Sequence variants of a minibinder against an archaeal nucleotidyltransferase domain protein

The target was a polymerase beta nucleotidyltransferase domain-containing protein from Archaea.

Target sequence: MKRPKYKIVQIEELKSVVDALFMQFSEIQIAYLYGSYAKELQNEFSDIDIGIVLENDFKESPLYFAKLCSKIEEIYSYKIEVDLRVINNSSPRFLFQVIKNARTLYVKDINFKDEYELKVMNQYLDIKPMLDEFDRISIQEVLGDEY

Starting minibinder sequence: GVNKMTRYIYKVTLPNGYEIIAVIDVEENLETKTKEVIENVVVTDKETGEVVDELTLDYIVDSNPQRTVLRHLKRYPGEVELLEEIEN

This is the structural model for those sequences.
Amino acid sequence: MKRPKYKIVQIEELKSVVDALFMQFSEIQIAYLYGSYAKELQNEFSDIDIGIVLENDFKESPLYFAKLCSKIEEIYSYKIEVDLRVINNSSPRFLFQVIKNARTLYVKDINFKDEYELKVMNQYLDIKPMLDEFDRISIQEVLGDEY
Amino acid sequence: GVNKMTRYIYKVTLPNGYEIIAVIDVEENLETKTKEVIENVVVTDKETGEVVDELTLDYIVDSNPQRTVLRHLKRYPGEVELLEEIEN
Repeated sequence: MKRPKYKIVQIEELKSVVDALFMQFSEIQIAYLYGSYAKELQNEFSDIDIGIVLENDFKESPLYFAKLCSKIEEIYSYKIEVDLRVINNSSPRFLFQVIKNARTLYVKDINFKDEYELKVMNQYLDIKPMLDEFDRISIQEVLGDEY
Repeated sequence: GVNKMTRYIYKVTLPNGYEIIAVIDVEENLETKTKEVIENVVVTDKETGEVVDELTLDYIVDSNPQRTVLRHLKRYPGEVELLEEIEN
């Protein structure tokens, strides 16, 4: 079965579209572009990966994310696919990688973003020594077959 | 005429007592091979029977529409079950 070919979207255009759309939703605090698009490695088969930070007390309806995805996809006549993810409670390792490599698409409040990213950095640094030791042990177990 | 109509009915059972029923209508133009897809997605509370959310999508694809629909449905935490496939 033939895989669909998507429109390759310009990041600056996507930023304008997402900014205009997400400013209408008071619960959305930050949106990050990550994955292949953020690294400029996208091709005609790539999804557009977007991570959003929502207001802590927001209760999303069951189809909230599907509705957000469809609003973006509709602007592009469904010639793109969006993979949208709430990252509020994602792991510190994942959050750090998103923030380190991401392009910011939308920010409601720059002070909130600065505080949020500092929080993520601190959470990551708290567990980094343990992650480094785990990685070292795992490498030793693989390399132990050398003997 | 030159069009083929197919309806798919999918169910996704969610862990929180909700159920998704997605009624998918596909109209294929047999001359151009383009397909218009209408997804009618309804979420109900299985205990009360109340509709708690709904979404309608209307789009055109050149490829297999079931692939696109299954991608949409797999966004939800539940198993996707095809209940019916009806051709007219």

All structures and changes in binding were computed by a model that assessed predicted interfaces, and none was measured.

Step 1. Val43→Ile, in strand 3 of the binder, was predicted to impair binding severely. The valine had rested against target Pro62 and Leu63, whereas the variant could not be placed reliably on the target. This suggested little room for an extra methylene group. The starting design remained the parent, the best design so far.

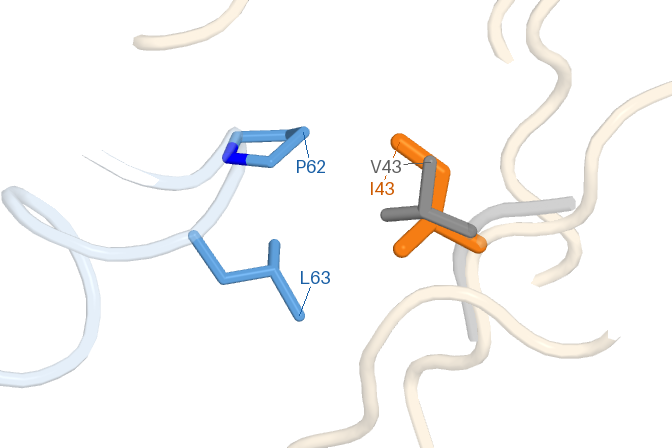
Val43→Ile beside target Pro62 and Leu63, with the old side chain in gray, the new one in orange and target residues in blue. Throughout, dashed lines are the polar contacts of just the one model drawn; the discussion ignores those that don't recur across predictions.

Step 2. Glu27→Lys/Asp53→Glu came out ahead in the prediction and became the parent. In strand 4, binder Glu53 kept the aspartate's hydrogen bonds to target Ser61 and the Leu63 backbone, and its salt bridge to Lys67, while trading packing against Pro62 for packing against Lys67. Binder position 27, in strand 2, made no persistent contact before or after. Neither mutation could be credited alone.

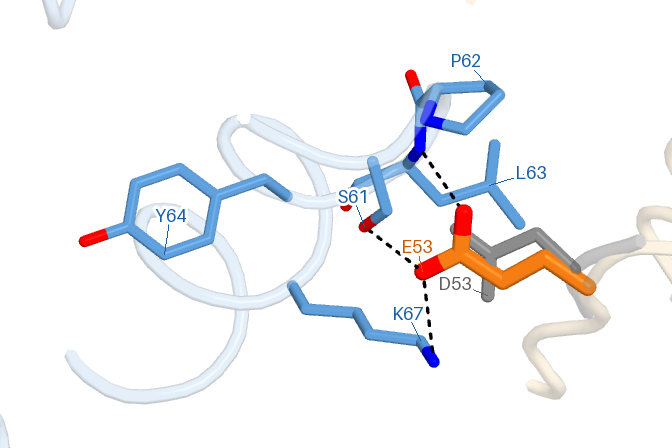
Asp53→Glu with target Ser61 to Tyr64 and Lys67.

Step 3. His72→Tyr, in the binder's helix, left predicted affinity essentially unchanged and was not retained. The histidine had only grazed target Glu73; the tyrosine lay against target Phe65, Ala66 and Cys69 and hydrogen-bonded to the Val82 and Leu84 backbone. However, the binder shifted, and losses elsewhere, including the packing of binder Arg75 against target Cys69, may have offset these gains.

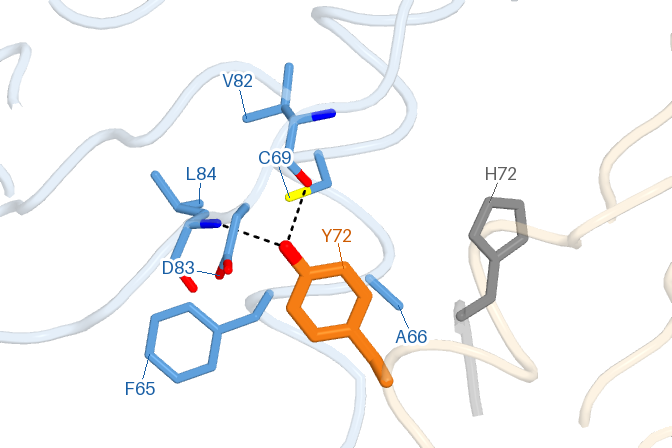
His72→Tyr near target Phe65, Ala66, Cys69 and Val82 to Leu84, with the old binder superposed on the new pose.

Step 4. His72→Arg was favored by the calculation and carried forward. The arginine packed against target Phe65 and Ala66, and neighboring residues changed partners. Binder Arg67 gained a salt bridge to target Glu81, while binder Arg75 left target Cys69 and Glu73 for Phe65 and Asp83. The benefit plausibly reflected both the new packing and these rearranged charge pairs.

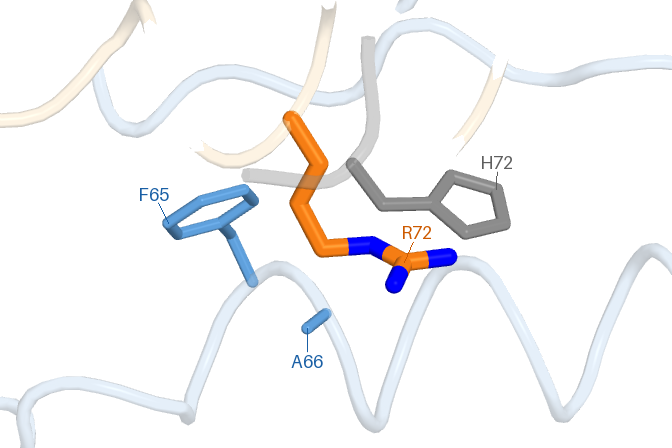
His72→Arg with target Phe65 and Ala66, the old binder superposed on the new pose.

Step 5. With Glu53→Tyr/Ser63→Thr, predicted affinity fell sharply, and the parent was kept. No dependable binding mode emerged. Tyrosine could not reproduce the salt bridge from binder Glu53 to target Lys67, and its ring may have fitted poorly beside target Ser61 and Leu63. Binder Ser63, in a loop, had only brushed target Pro4, although its mutation might also have contributed.

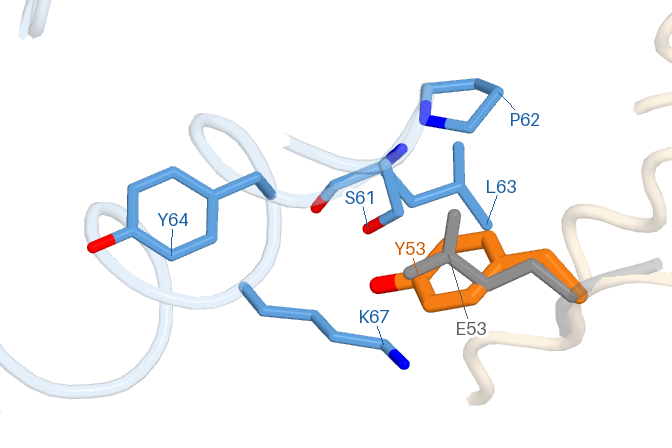
Glu53→Tyr placed on the parent's pose, beside target Ser61 to Tyr64 and Lys67.

Step 6. Glu53→Tyr/Arg71→Ala was strongly disfavored by the calculation and was discarded. Besides removing the binder's carboxylate at position 53, it deleted the helical side chain that had formed salt bridges with target Asp47 and Glu81. The variant's placement was uncertain, perhaps because charge pairs had been lost at two separate parts of the interface.

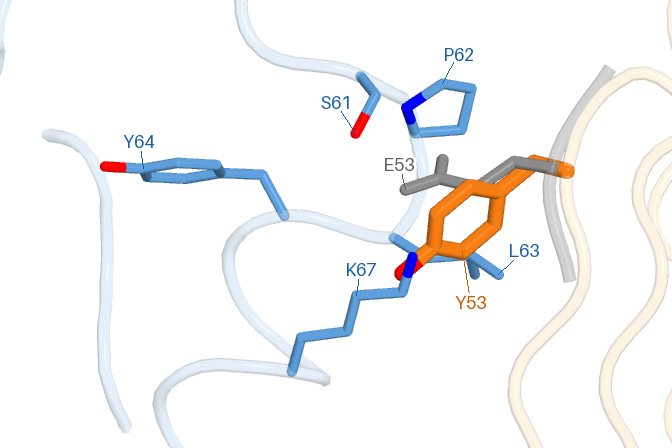
Glu53→Tyr overlaid on the parent's pose, with target Ser61, Leu63, Lys67 and their neighbors.

Step 7. Glu53→Ser/Leu55→His came out far behind the parent in the prediction. Both sites lay in strand 4, where binder Leu55 had covered target Ala66 and Lys67. Serine was short and uncharged, and histidine put a polar ring in place of an aliphatic contact. Either might have explained why no reliable complex was obtained.

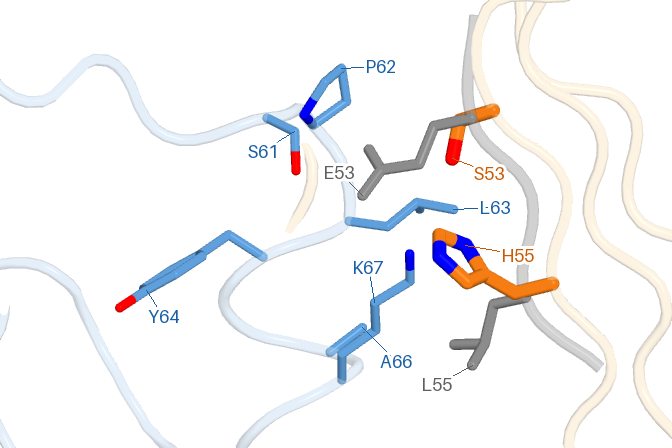
Glu53→Ser/Leu55→His placed on the parent's pose, near target Ser61 to Tyr64, Ala66 and Lys67.

Step 8. Glu53→Asp/Arg67→Phe was about neutral in the calculation, so the parent stood. Binder Asp53 preserved the polar contacts with target Ser61, Leu63 and Lys67. In the helix, binder Phe67 lay against target Met1, Arg3 and Pro4 but lacked the arginine's hydrogen bond to Tyr6 and salt bridge to Glu81. Added packing may have compensated for the lost polar contacts.

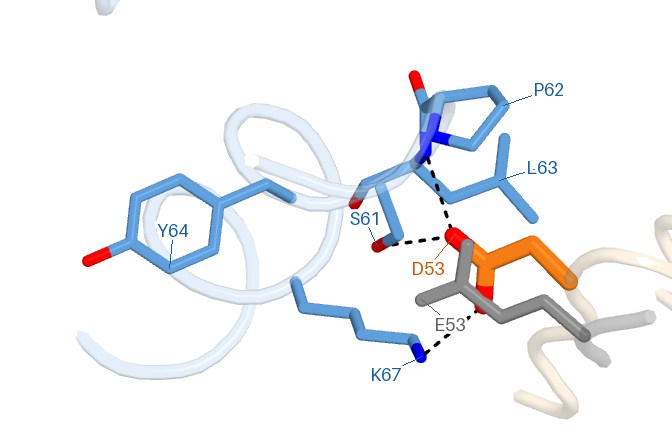
Glu53→Asp with target Ser61 to Tyr64 and Lys67.

Step 9. Glu39→Ala/Glu53→Asp was predicted to strengthen binding and became the parent. Binder Asp53 kept the polar network and again packed against target Pro62, while binder Arg72 gained a salt bridge to target Glu73. Position 39, in strand 3, had no lasting target contact with either side chain. Since the opposite exchange at position 53 had also accompanied a gain in step 2, the contacts offered no simple explanation.

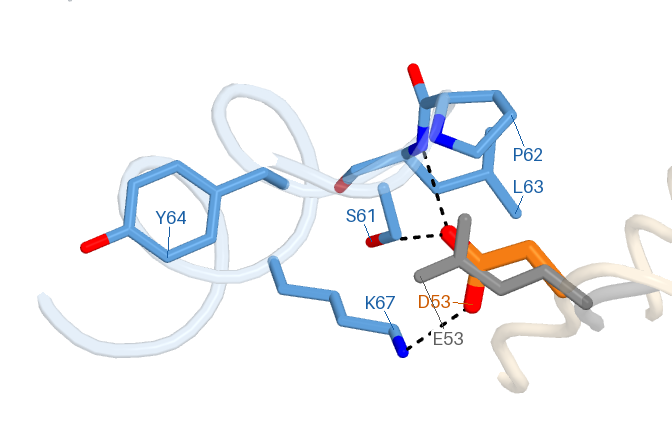
Glu53→Asp beside target Ser61, Pro62, Leu63, Tyr64 and Lys67.

Step 10. Asp53→Glu/Tyr59→Leu lowered predicted affinity and was not adopted. Binder Glu53 maintained the hydrogen bonds and salt bridge, but Leu59, in strand 4, lost the contact that the tyrosine had made with target Tyr78. Some packing by the binder's helix also disappeared. An aromatic ring may have reached Tyr78 more readily, although that mutation was not tested alone.

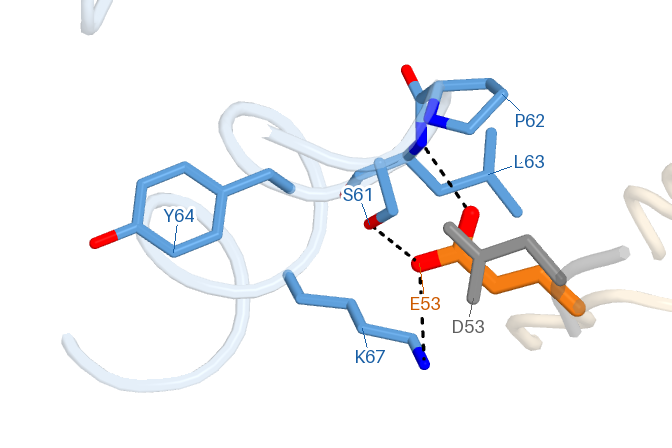
Asp53→Glu alongside target Ser61 to Tyr64 and Lys67.

Step 11. Arg71→Lys came out level with the parent in the prediction and was not carried forward. Like the arginine, binder Lys71 formed salt bridges with target Asp47 and Glu81 and packed against the latter. This acidic site therefore appeared to accept either long, positively charged side chain.

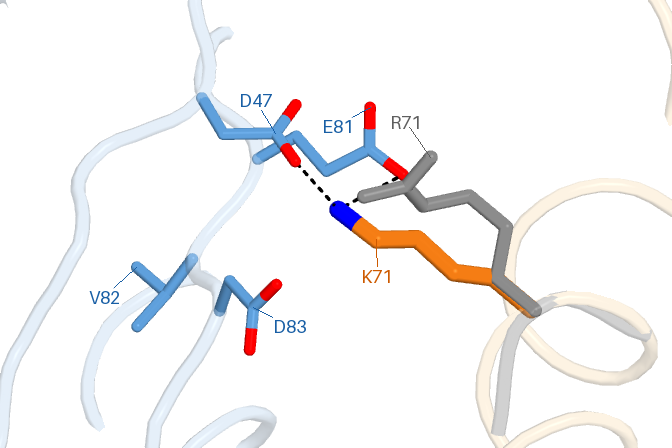
Arg71→Lys with target Asp47 and Glu81 to Asp83.

Step 12. Asp58→Gly/Arg75→Glu was predicted to weaken binding and was set aside. Binder Arg75 had paired with target Asp83, hydrogen-bonded to the Leu84 backbone and packed against Phe65 and Arg85. Glutamate kept only the Phe65 contact and brought a negative charge near Asp83, a likely source of repulsion. Binder position 58 stayed in marginal contact with target Tyr78, though glycine might have loosened strand 4.

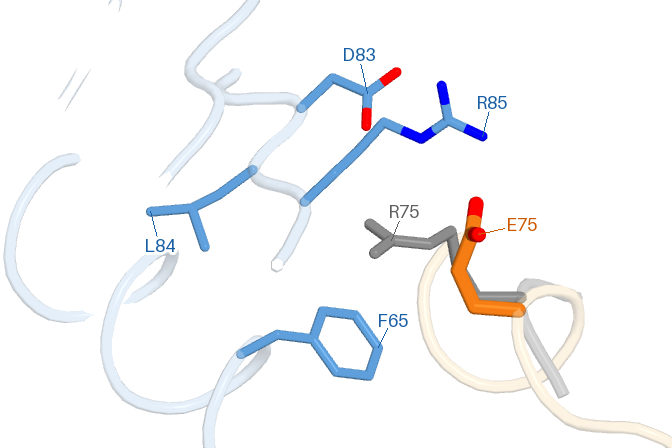
Arg75→Glu with target Phe65 and Asp83 to Arg85.

Step 13. For Asp58→Ser/Arg75→Leu, predicted affinity fell far below that of the parent. Neither new side chain held a consistent target contact. The binder shifted, and its Arg67 lost target Pro4, Tyr6 and Glu81. A hydrophobic residue at position 75 seemed unable to replace the arginine's polar contacts, though the effect of Ser58 was not separated.

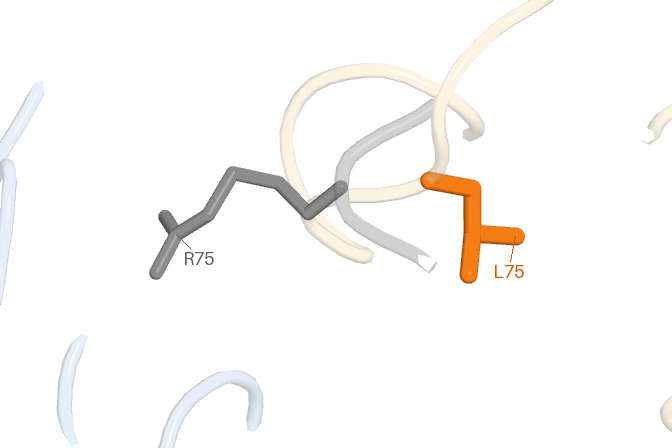
Arg75→Leu with the old binder superposed on the new pose and no target residue near enough to draw.

Step 14. Tyr18→Asn/Arg72→Ala was heavily disfavored by the calculation, leaving the parent in place. In strand 2, binder Asn18 lost the tyrosine's contact with target Pro62. Binder Ala72 scarcely reached target Ala66, whereas arginine had packed against Ala66 and Cys69 and paired with Glu73. Shortening both side chains probably cost the binder coverage of a target loop and helix together.

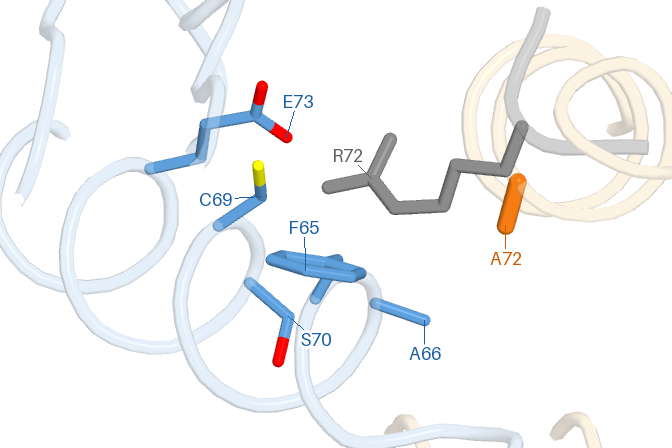
Arg72→Ala with target Phe65, Ala66, Cys69, Ser70 and Glu73.

Step 15. Leu55→Phe/Arg75→Lys came out behind in the prediction and was dropped. Binder Phe55 contacted target Ala66 and Lys67, as leucine had. Binder Lys75 retained target Phe65 and the Asp83 salt bridge but lost the Leu84 backbone hydrogen bond and the packing against Arg85. The guanidinium group may thus have supplied more than charge, although a cost from the bulkier Phe55 remained possible.

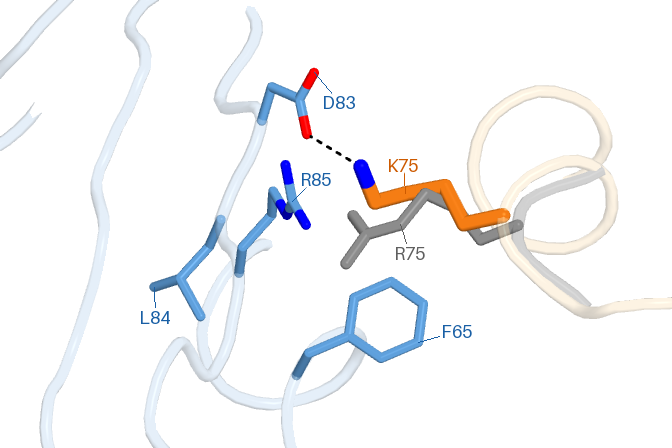
Arg75→Lys with target Phe65 and Asp83 to Arg85.

Step 16. Arg75→Pro/Tyr76→Glu was predicted to weaken binding greatly and was rejected. Binder Tyr76, in the loop after the helix, had hydrogen-bonded to the target Pro62 backbone and lain against Pro62 and Phe65. Neither replacement engaged the target steadily, so the Arg75 network was lost as well. Proline may also have distorted the end of the helix, and glutamate probably suited the nonpolar patch poorly.

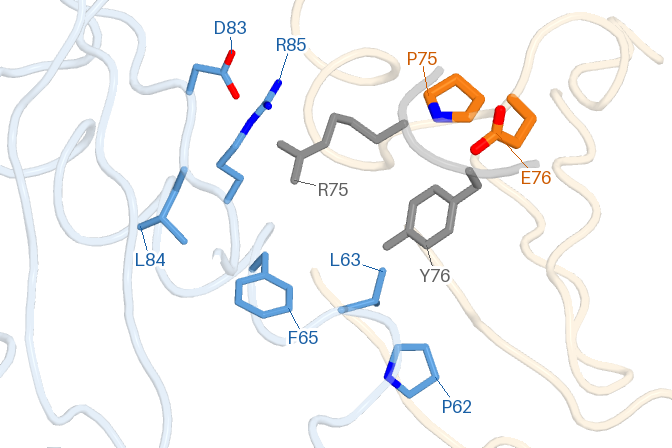
Arg75→Pro/Tyr76→Glu with target Pro62, Leu63, Phe65 and Asp83 to Arg85.

Step 17. Asp53→Asn/Leu57→Gln produced a large fall in predicted affinity, and the parent was retained. The model found no trustworthy arrangement for the complex. Asparagine matched binder Asp53 in size but lacked the charge for a salt bridge to target Lys67. Binder Leu57, in strand 4, had only skimmed target Ser70 and Tyr78, making the lost carboxylate the likelier, though unproven, cause.

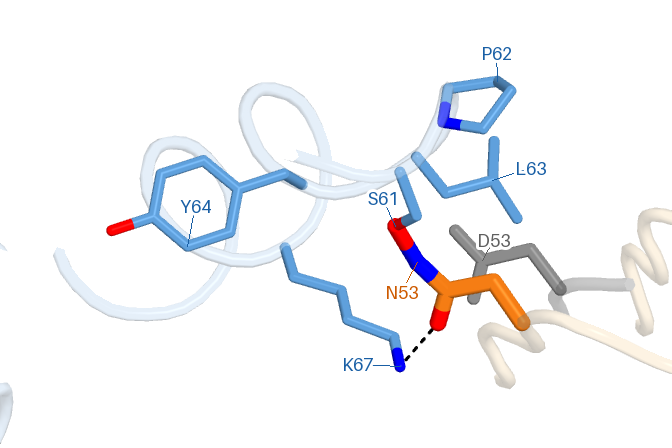
Asp53→Asn with target Ser61 to Tyr64 and Lys67.

Step 18. Asp53→Glu/Arg72→His was disfavored by the calculation and was not kept. Binder Glu53 again preserved the polar contacts. Binder His72 packed against target Ala66 and Cys69 without the salt bridge to Glu73, and binder Arg71 exchanged target Asp47 for Glu73. The result agreed with step 4, which had isolated the advantage of arginine over histidine.

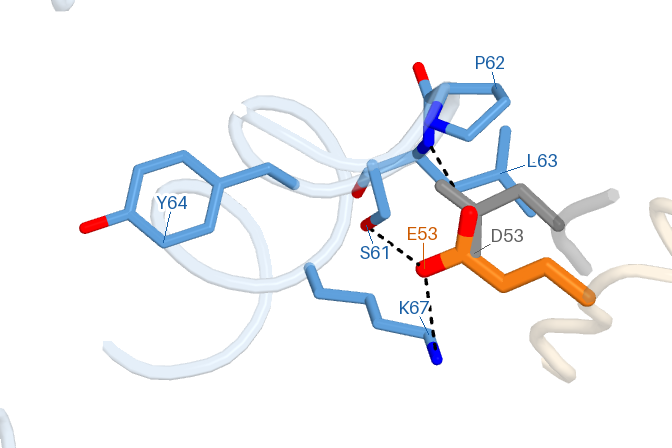
Asp53→Glu near target Ser61, Pro62, Leu63, Tyr64 and Lys67.

Step 19. Leu57→His/Asp58→Trp was predicted to impair binding and did not replace the parent. In strand 4, binder Trp58 gained packing against target Ala66, while His57 made no stable contact. Binder Arg72 lost its own packing against Ala66, as did Arg67 against target Pro4 and Arg71 against target Glu81. The bulky indole may have displaced more useful contacts than it added.

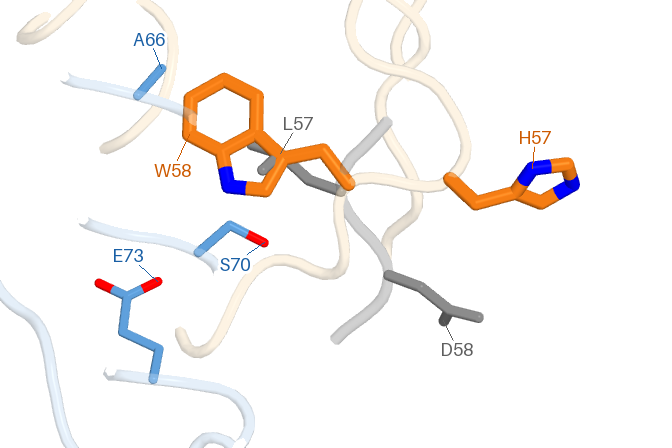
Leu57→His/Asp58→Trp near target Ala66, Ser70 and Glu73, with the old binder superposed on the new pose.

The best design overall was the parent established in step 9. It differed from the starting design by Glu27→Lys/Glu39→Ala/His72→Arg, with position 53 back at aspartate, and came out far ahead of it in the prediction, with a confidently modelled interface.

Final minibinder sequence: GVNKMTRYIYKVTLPNGYEIIAVIDVKENLETKTKEVIANVVVTDKETGEVVDELTLDYIVDSNPQRTVLRRLKRYPGEVELLEEIEN

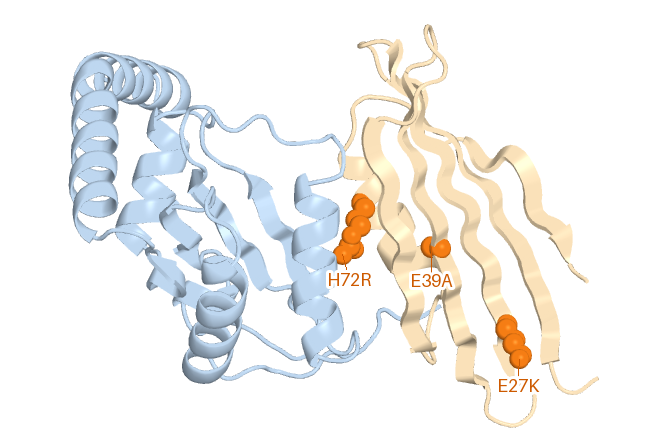
The final complex, with the target in pale blue, the binder in pale orange and side chains that differ from the start as orange spheres.

Taken together, the predictions favored a carboxylate, Asp or Glu, at binder position 53 to engage target Ser61, the Leu63 backbone and Lys67. Around it, binder Tyr18, Val41, Val43, Leu55 and Tyr76 supplied aliphatic and aromatic packing against the target segment from Pro62 to Lys67, and binder Tyr59 met target Tyr78. Along the binder's helix, the calculation favored long, basic side chains facing the target's acidic residues: Arg67 for Glu81, Arg or Lys at 71 for Asp47 and Glu81, Arg72 for Glu73, and Arg75 for Asp83 and the adjacent backbone.

The predictions argued against enlarging binder Val43 even to isoleucine. With less certainty, because the mutations came in pairs, they also argued against neutralizing position 53, replacing Leu55 or Arg75, truncating Arg72, removing the rings at 18, 59 or 76, and adding bulk at 58.